Interviewer: The target is a DUF86 domain-containing protein from Anaeromyxobacter sp.: MVSPMSARDDRVRLKHMLDASRVVEAFAAGRTREDLDRDLQLTFALARAVEIVAEAAKDVSEERRMHHPGVPWRAIAATHHRLVHDPLALDLDRLWHIVSVDVPVLIPHLRDALGETP

The starting minibinder is: SIGPPLNRAEAKAKLKKVARDYYEGKLSHDEALLEKLKVIRRTKMTDEQRVALAEEAKKEVKEELAAE

The two are predicted to dock like this:
Amino acid sequence: MVSPMSARDDRVRLKHMLDASRVVEAFAAGRTREDLDRDLQLTFALARAVEIVAEAAKDVSEERRMHHPGVPWRAIAATHHRLVHDPLALDLDRLWHIVSVDVPVLIPHLRDALGETP
Amino acid sequence: SIGPPLNRAEAKAKLKKVARDYYEGKLSHDEALLEKLKVIRRTKMTDEQRVALAEEAKKEVKEELAAE
């Protein structure tokens, strides 16, 4: 059962997810997949920002997740597991897919979950 | 500078060092990620090939550590 303190924690986690997602969006603006091969700073920053999104998502309660089924919670959890447990496993094609497809899809869902308008 | 291009054998040797340093606690998670990225960017391999190479390197290091 979610307590009032847990509900406030969920909002904090959702806000962290959105903030990190916006950082991903900003860093990726105007970039291409090929930039990950050329720009070590960009690649490292994006990988870390995606990890922050996934880490925050891990701590969102099951009750909150049930209210937002449009958020791909299982895919985010898989990303968290991969990024946290094996730094040598990072796949740049997959990182780019997360950055260019998954995060842009996630942002409007997070805004809705937080009650934020466009 | 990033240095000269690495062939497959050179890249694997460097990735094995990163993996070993990581497993021995000489590199943090973020340091190991950075060191890996510094190696793979010097290759002309596809991401599929880079992932496969990193897996080979990790497997070989784990086997070496188990034998020590």
């Amino acid at each position: 059962m979610v307590s009032p303190m847990s509900a406030r924690d969920d909002r904090v986690r959702l806000k962290h997810m959105l903030d990190a997602s916006r950082v991903v969006e900003a860093f990726a603006a105007g970039r291409t997949r090929e930039d990950l091969d050329r720009d070590l700073q960009l690649t490292f920053a994006l990988a870390r920002a995606v990890e922050i999104v996934a880490e925050a998502a891990k701590d969102v309660s099951e009750e909150r997740r049930m209210h937002h089924p449009g958020v791909p919670w299982r895919a985010i959890a898989a990303t968290h597991h991969r990024l946290v447990h094996d730094p040598l496993a990072l796949d740049l094609d997959r990182l780019w897919h997360i950055v260019s497809v998954d995060v842009p899809v996630l942002i409007p869902h997070l805004r809705d979950a937080l009650g934020e308008t466009p | 500078s990033i240095g000269p291009p690495l062939n497959r054998a050179e890249a694997k040797a460097k990735l094995k060092k990163v993996a070993r340093d990581y497993y021995e606690g000489k590199l943090s998670h973020d340091e190991a990620l950075l060191e890996k990225l510094k190696v793979i960017r010097r290759t002309k391999m596809t991401d599929e090939q880079r992932v496969a190479l990193a897996e080979e390197a990790k497997k070989e290091v784990k086997e070496e550590l188990a034998a020590e």

All structures, and all verdicts on whether an edit strengthens, weakens or preserves binding, are computed rather than measured.

How does the first design, with K36L, L37I and R41L, fare?

Designer: It scores far above the starting sequence and becomes the parent sequence. All three edits sit on binder helix 2, where Lys36 and Arg41 give up hydrogen bonds to the target backbone. Instead, Leu36 rests against target Leu88 and Leu90, and Leu41 against target Asp37 and Leu40. Binder Ile37 keeps the contacts with target Leu40, Thr43 and Phe44 and adds Leu90. Nonpolar side chains probably suit this leucine-rich surface, though no single edit can take the credit.

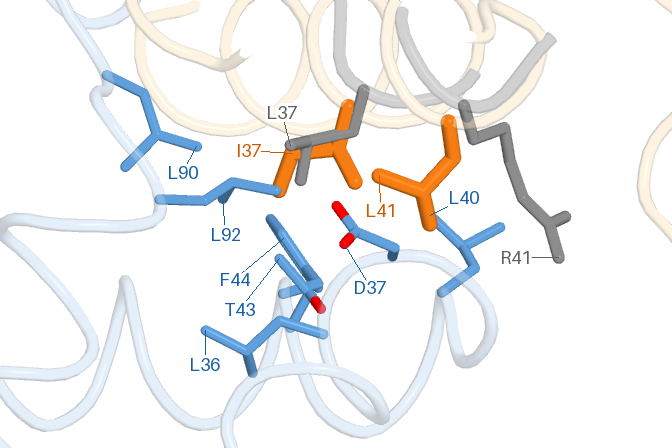
Binder edits L37I and R41L near target Asp37, Leu40, Phe44 and Leu90, with old side chains gray, new ones orange and target residues blue. Here and below, any dashes link polar atoms that lie close in one sampled model; the description keeps to bonds found in a majority of the models.

Interviewer: What does L33I do?

Designer: The calculation disfavors it. Leu33, on binder helix 2, touches target Phe44, Arg48, Pro87 and Leu90, while isoleucine keeps only Phe44 and Pro87. Branching closer to the backbone seems to shorten its reach.

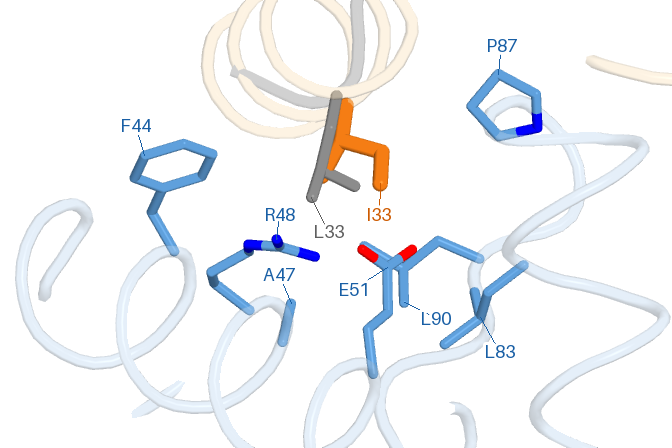
L33I amid target Phe44, Arg48, Pro87 and Leu90.

Interviewer: And A32P, L41R and K58M together?

Designer: That design scores far below the parent sequence, with no reliable binding arrangement predicted. Proline may distort binder helix 2, arginine puts a charge back beside target Leu40, and methionine cannot keep the salt bridge to target Asp86. Any of these could contribute.

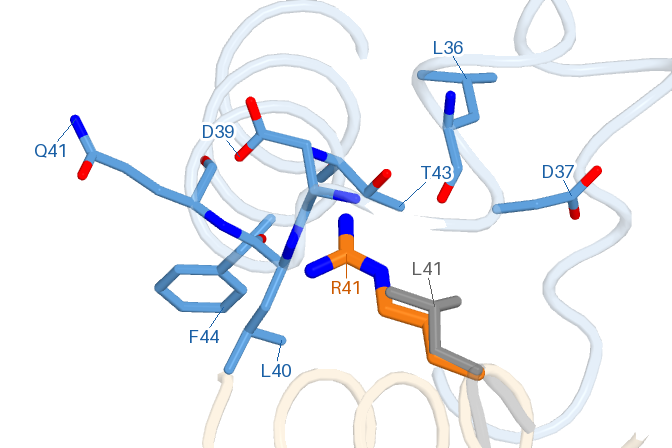
L41R, laid onto the parent sequence's pose, near target Asp37 and Leu40.

Interviewer: What about K58L alone?

Designer: It is strongly disfavored. Lys58, on binder helix 3, forms that salt bridge with Asp86 and lies against Leu88, both in a target loop. With leucine, the binder cannot be placed confidently, which suggests that the charge pair helps anchor it.

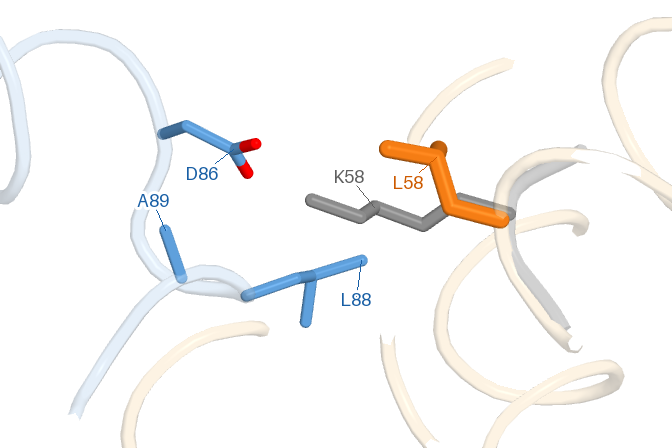
K58L, laid onto the parent sequence's pose, beside target Asp86 and Leu88.

Interviewer: How does D47S compare?

Designer: It scores above the parent sequence and is carried forward. Asp47, on binder helix 3, has a salt bridge to target Arg33 but sits near target Asp37, Asp91 and Asp93. Serine gives up the bridge, keeps a hydrogen bond to the target's Asp93 backbone, and adds others to Asp91 and the Leu92 backbone. A small, neutral polar group probably relieves repulsion in this acidic patch.

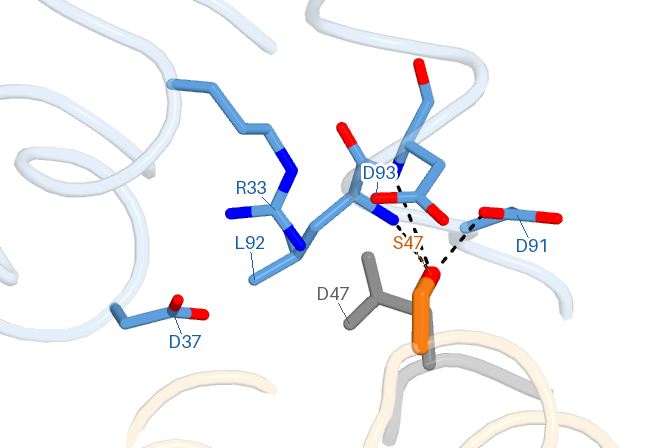
D47S among target Arg33, Asp37, Asp91, Leu92 and Asp93.

Interviewer: What happens with Y22W?

Designer: It scores about level, so the parent sequence keeps Tyr22. Either ring, projecting from binder helix 1, meets target Pro87. Tryptophan also reaches target Leu88, with no evident predicted benefit.

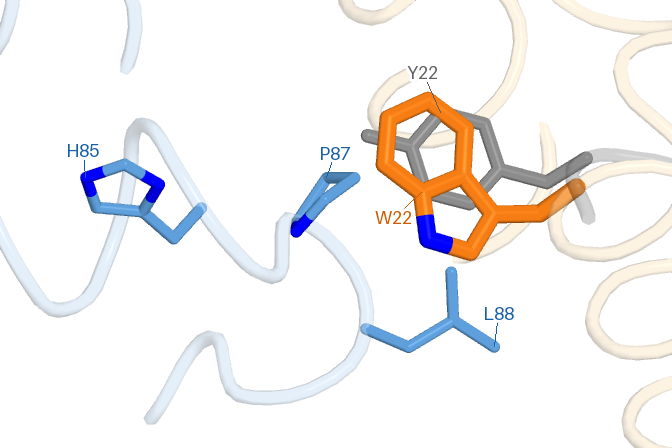
Y22W beside target Pro87 and Leu88.

Interviewer: And the combination of Y22T, Y23F and L41Y?

Designer: The calculation heavily disfavors it and yields no dependable complex. The edits remove the ring that meets target Pro87, alter binder Tyr23, which has no stable target contact, and add bulk near target Leu40. This design cannot separate their effects.

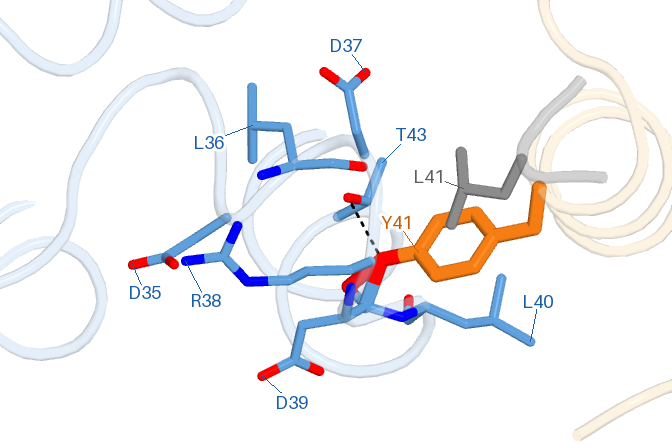
L41Y near target Asp37, Arg38 and Leu40.

Interviewer: Where does K38Q land?

Designer: It scores about the same as the parent sequence and is not kept. Lysine and glutamine both lean on target Leu40 from binder helix 2, so the positive charge appears dispensable.

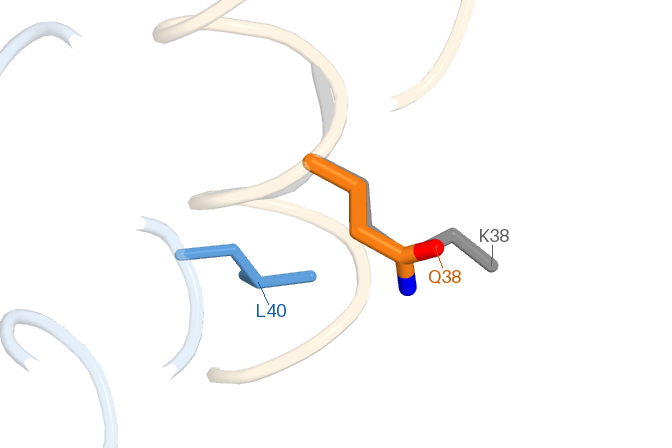
K38Q next to target Leu40.

Interviewer: What does L41Y do by itself?

Designer: It scores far below the parent sequence. Where leucine touches target Asp37 and Leu40, tyrosine spreads across target Leu36 through Leu40, hydrogen bonding to that backbone and to Thr43. Meanwhile, binder Leu33 loses target Arg48. The contacts don't readily explain so large a drop, though the ring may shift how the helix sits. More contacts need not mean better predicted binding.

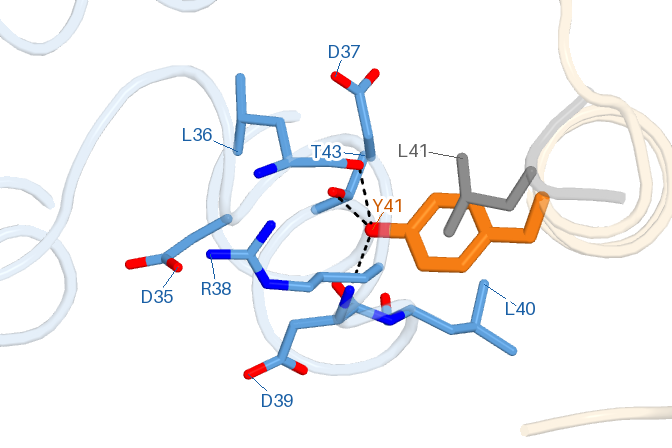
L41Y with target Leu36, Asp37, Asp39, Leu40 and Thr43.

Interviewer: How about A19N, K38E and L41V?

Designer: That set is strongly disfavored. Asn19, on binder helix 1, meets target Leu88, which alanine only grazes. Binder Glu38 still touches target Leu40, and Val41 keeps target Asp37 and Leu40 while adding Arg38. Elsewhere, binder Leu33 loses target Leu90, and binder Ser47 loses its hydrogen bonds to target Asp91 and Leu92. Those losses may matter, but cannot be traced to one edit.

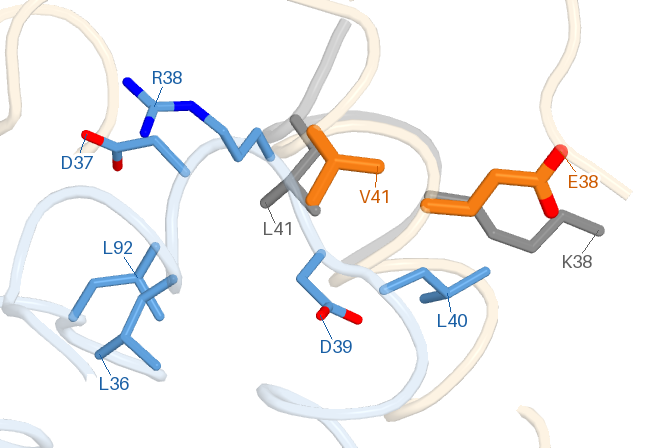
L41V and K38E near target Asp37, Arg38 and Leu40.

Interviewer: What does K58L do now that the binder carries Ser47?

Designer: It again scores far below the parent sequence, without a trustworthy pose. Leucine cannot replace lysine's salt bridge to target Asp86, and Ser47 evidently does not compensate.

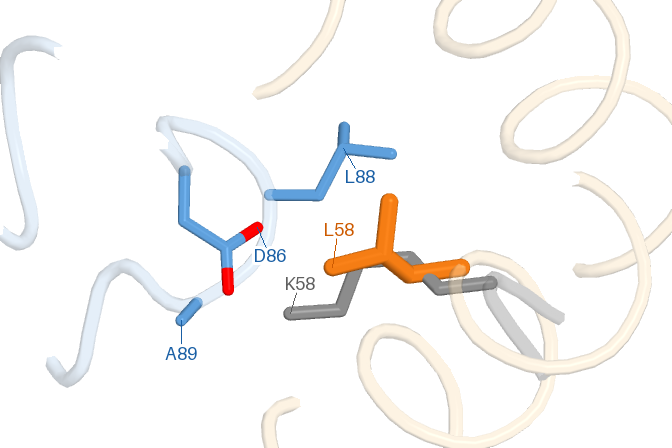
K58L beside target Asp86, Leu88 and Ala89.

Interviewer: And L33W?

Designer: The calculation disfavors it by a wide margin and finds no convincing placement. Binder Leu33 nestles among target Phe44, Ala47, Arg48, Pro87 and Leu90, a space probably too tight for tryptophan. Together with the isoleucine result, this suggests that shape matters as well as hydrophobicity.

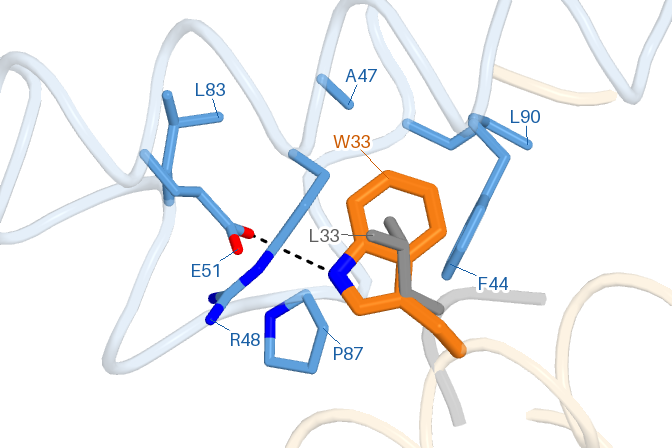
L33W amid target Phe44, Ala47, Arg48, Pro87 and Leu90.

Interviewer: What comes of L36Y, I37L and L41R?

Designer: The design scores below the parent sequence. Binder Tyr36 keeps target Leu88 and Leu90 and adds a hydrogen bond to the Leu90 backbone. The other edits restore starting residues: Leu37 loses target Leu90, and Arg41 trades contact with target Asp37 for a hydrogen bond to the Arg38 backbone. Binder His29 also loses its hydrogen bond to target Glu51. The new bonds apparently don't offset the losses, though each edit's share is unknown.

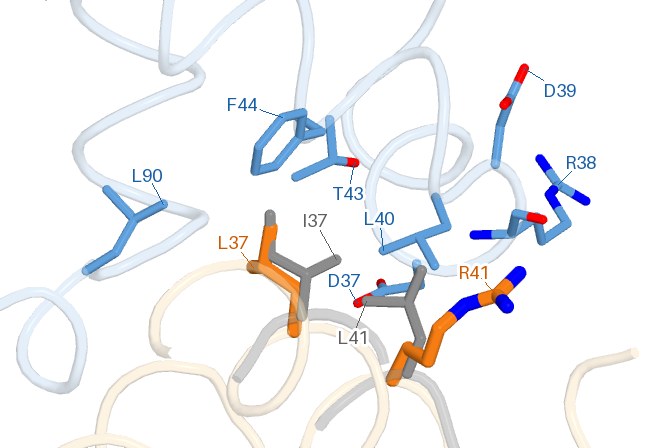
I37L and L41R near target Arg38, Leu40, Phe44 and Leu90.

Interviewer: How does H29L fare?

Designer: It is disfavored. His29, on binder helix 2, hydrogen bonds to target Glu51 and the Val84 backbone, and touches Pro87. Leucine retains only a nonpolar contact with Val84, and binder Leu33 loses target Pro87 too. The site seems to reward a side chain that can both pack and hydrogen bond.

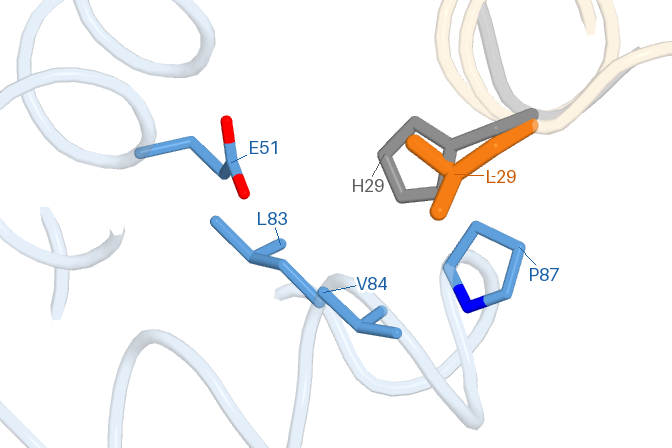
H29L among target Glu51, Val84 and Pro87.

Interviewer: What about K38V, L41W and S47V?

Designer: Together they score far below the parent sequence, and the modelled complex is too uncertain to read. Valine lacks the hydroxyl that binder Ser47 offers the acidic patch, while the other edits put a shorter side chain and a much bulkier one beside target Leu40. All are plausible causes, and none is isolated.

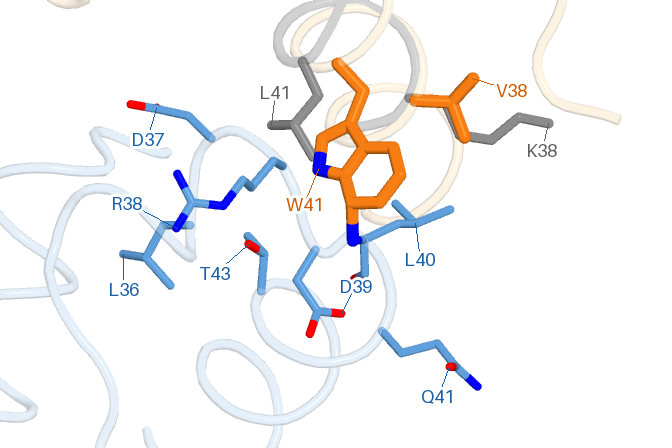
L41W and K38V near target Asp37, Leu40 and Thr43.

Interviewer: And I2R, A19M and Y23F?

Designer: The calculation disfavors them. Ile2, in a binder loop, rests on target Leu40, whereas arginine only brushes target Asp37. Binder Met19 and Phe23 both settle against target Leu88, where their predecessors make little or no contact. Losing the isoleucine contact may outweigh those gains, but the edits come as a group.

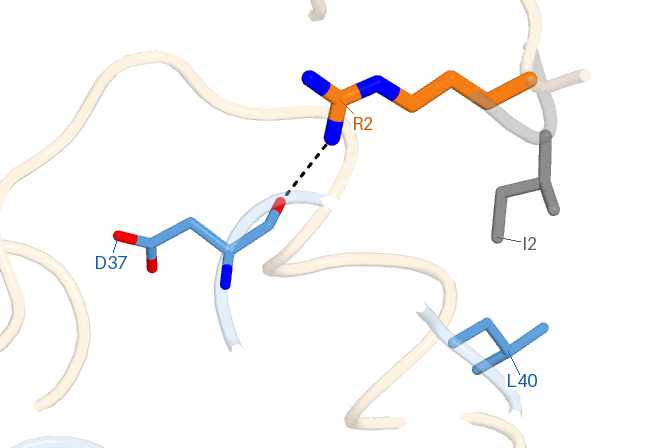
I2R near target Asp37 and Leu40.

Interviewer: Which design is best overall?

Designer: The one carrying K36L, L37I, R41L and D47S, which scores far above the start and has a confidently predicted interface: SIGPPLNRAEAKAKLKKVARDYYEGKLSHDEALLELIKVILRTKMTSEQRVALAEEAKKEVKEELAAE

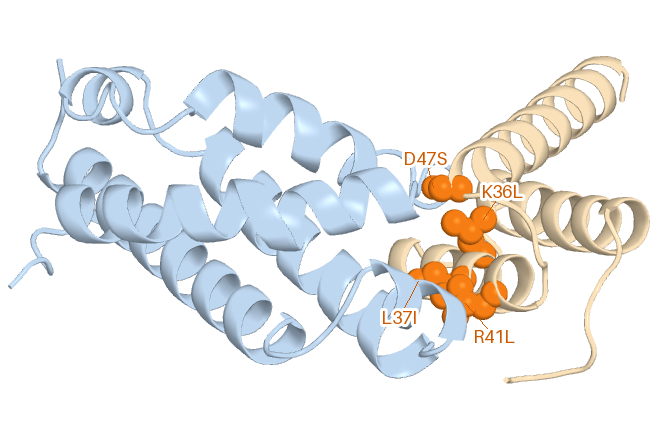
The whole final complex, with the target pale blue, the binder pale orange and side chains that differ from the start as orange spheres.

Interviewer: So what does this target want from a binder?

Designer: The predictions favor medium-sized aliphatic side chains along binder helix 2. Leu33, Leu36, Ile37 and Leu41 together cover target Leu40, Phe44, Pro87, Leu88 and Leu90. Around that core, they favor matched polar groups: binder His29 for target Glu51 and the Val84 backbone, binder Lys58 for target Asp86, and a neutral Ser47 facing the acidic patch at target Asp91. There is some freedom at binder position 22, which accepts tyrosine or tryptophan, and at 38, which accepts lysine or glutamine.

On the binder, they argue against isoleucine or tryptophan at 33, tyrosine at 41, aspartate at 47, and replacing His29 or Lys58 with leucine. Hydrophobic side chains appear to help where they fit the target's nonpolar surface, provided the polar anchors around it stay in place.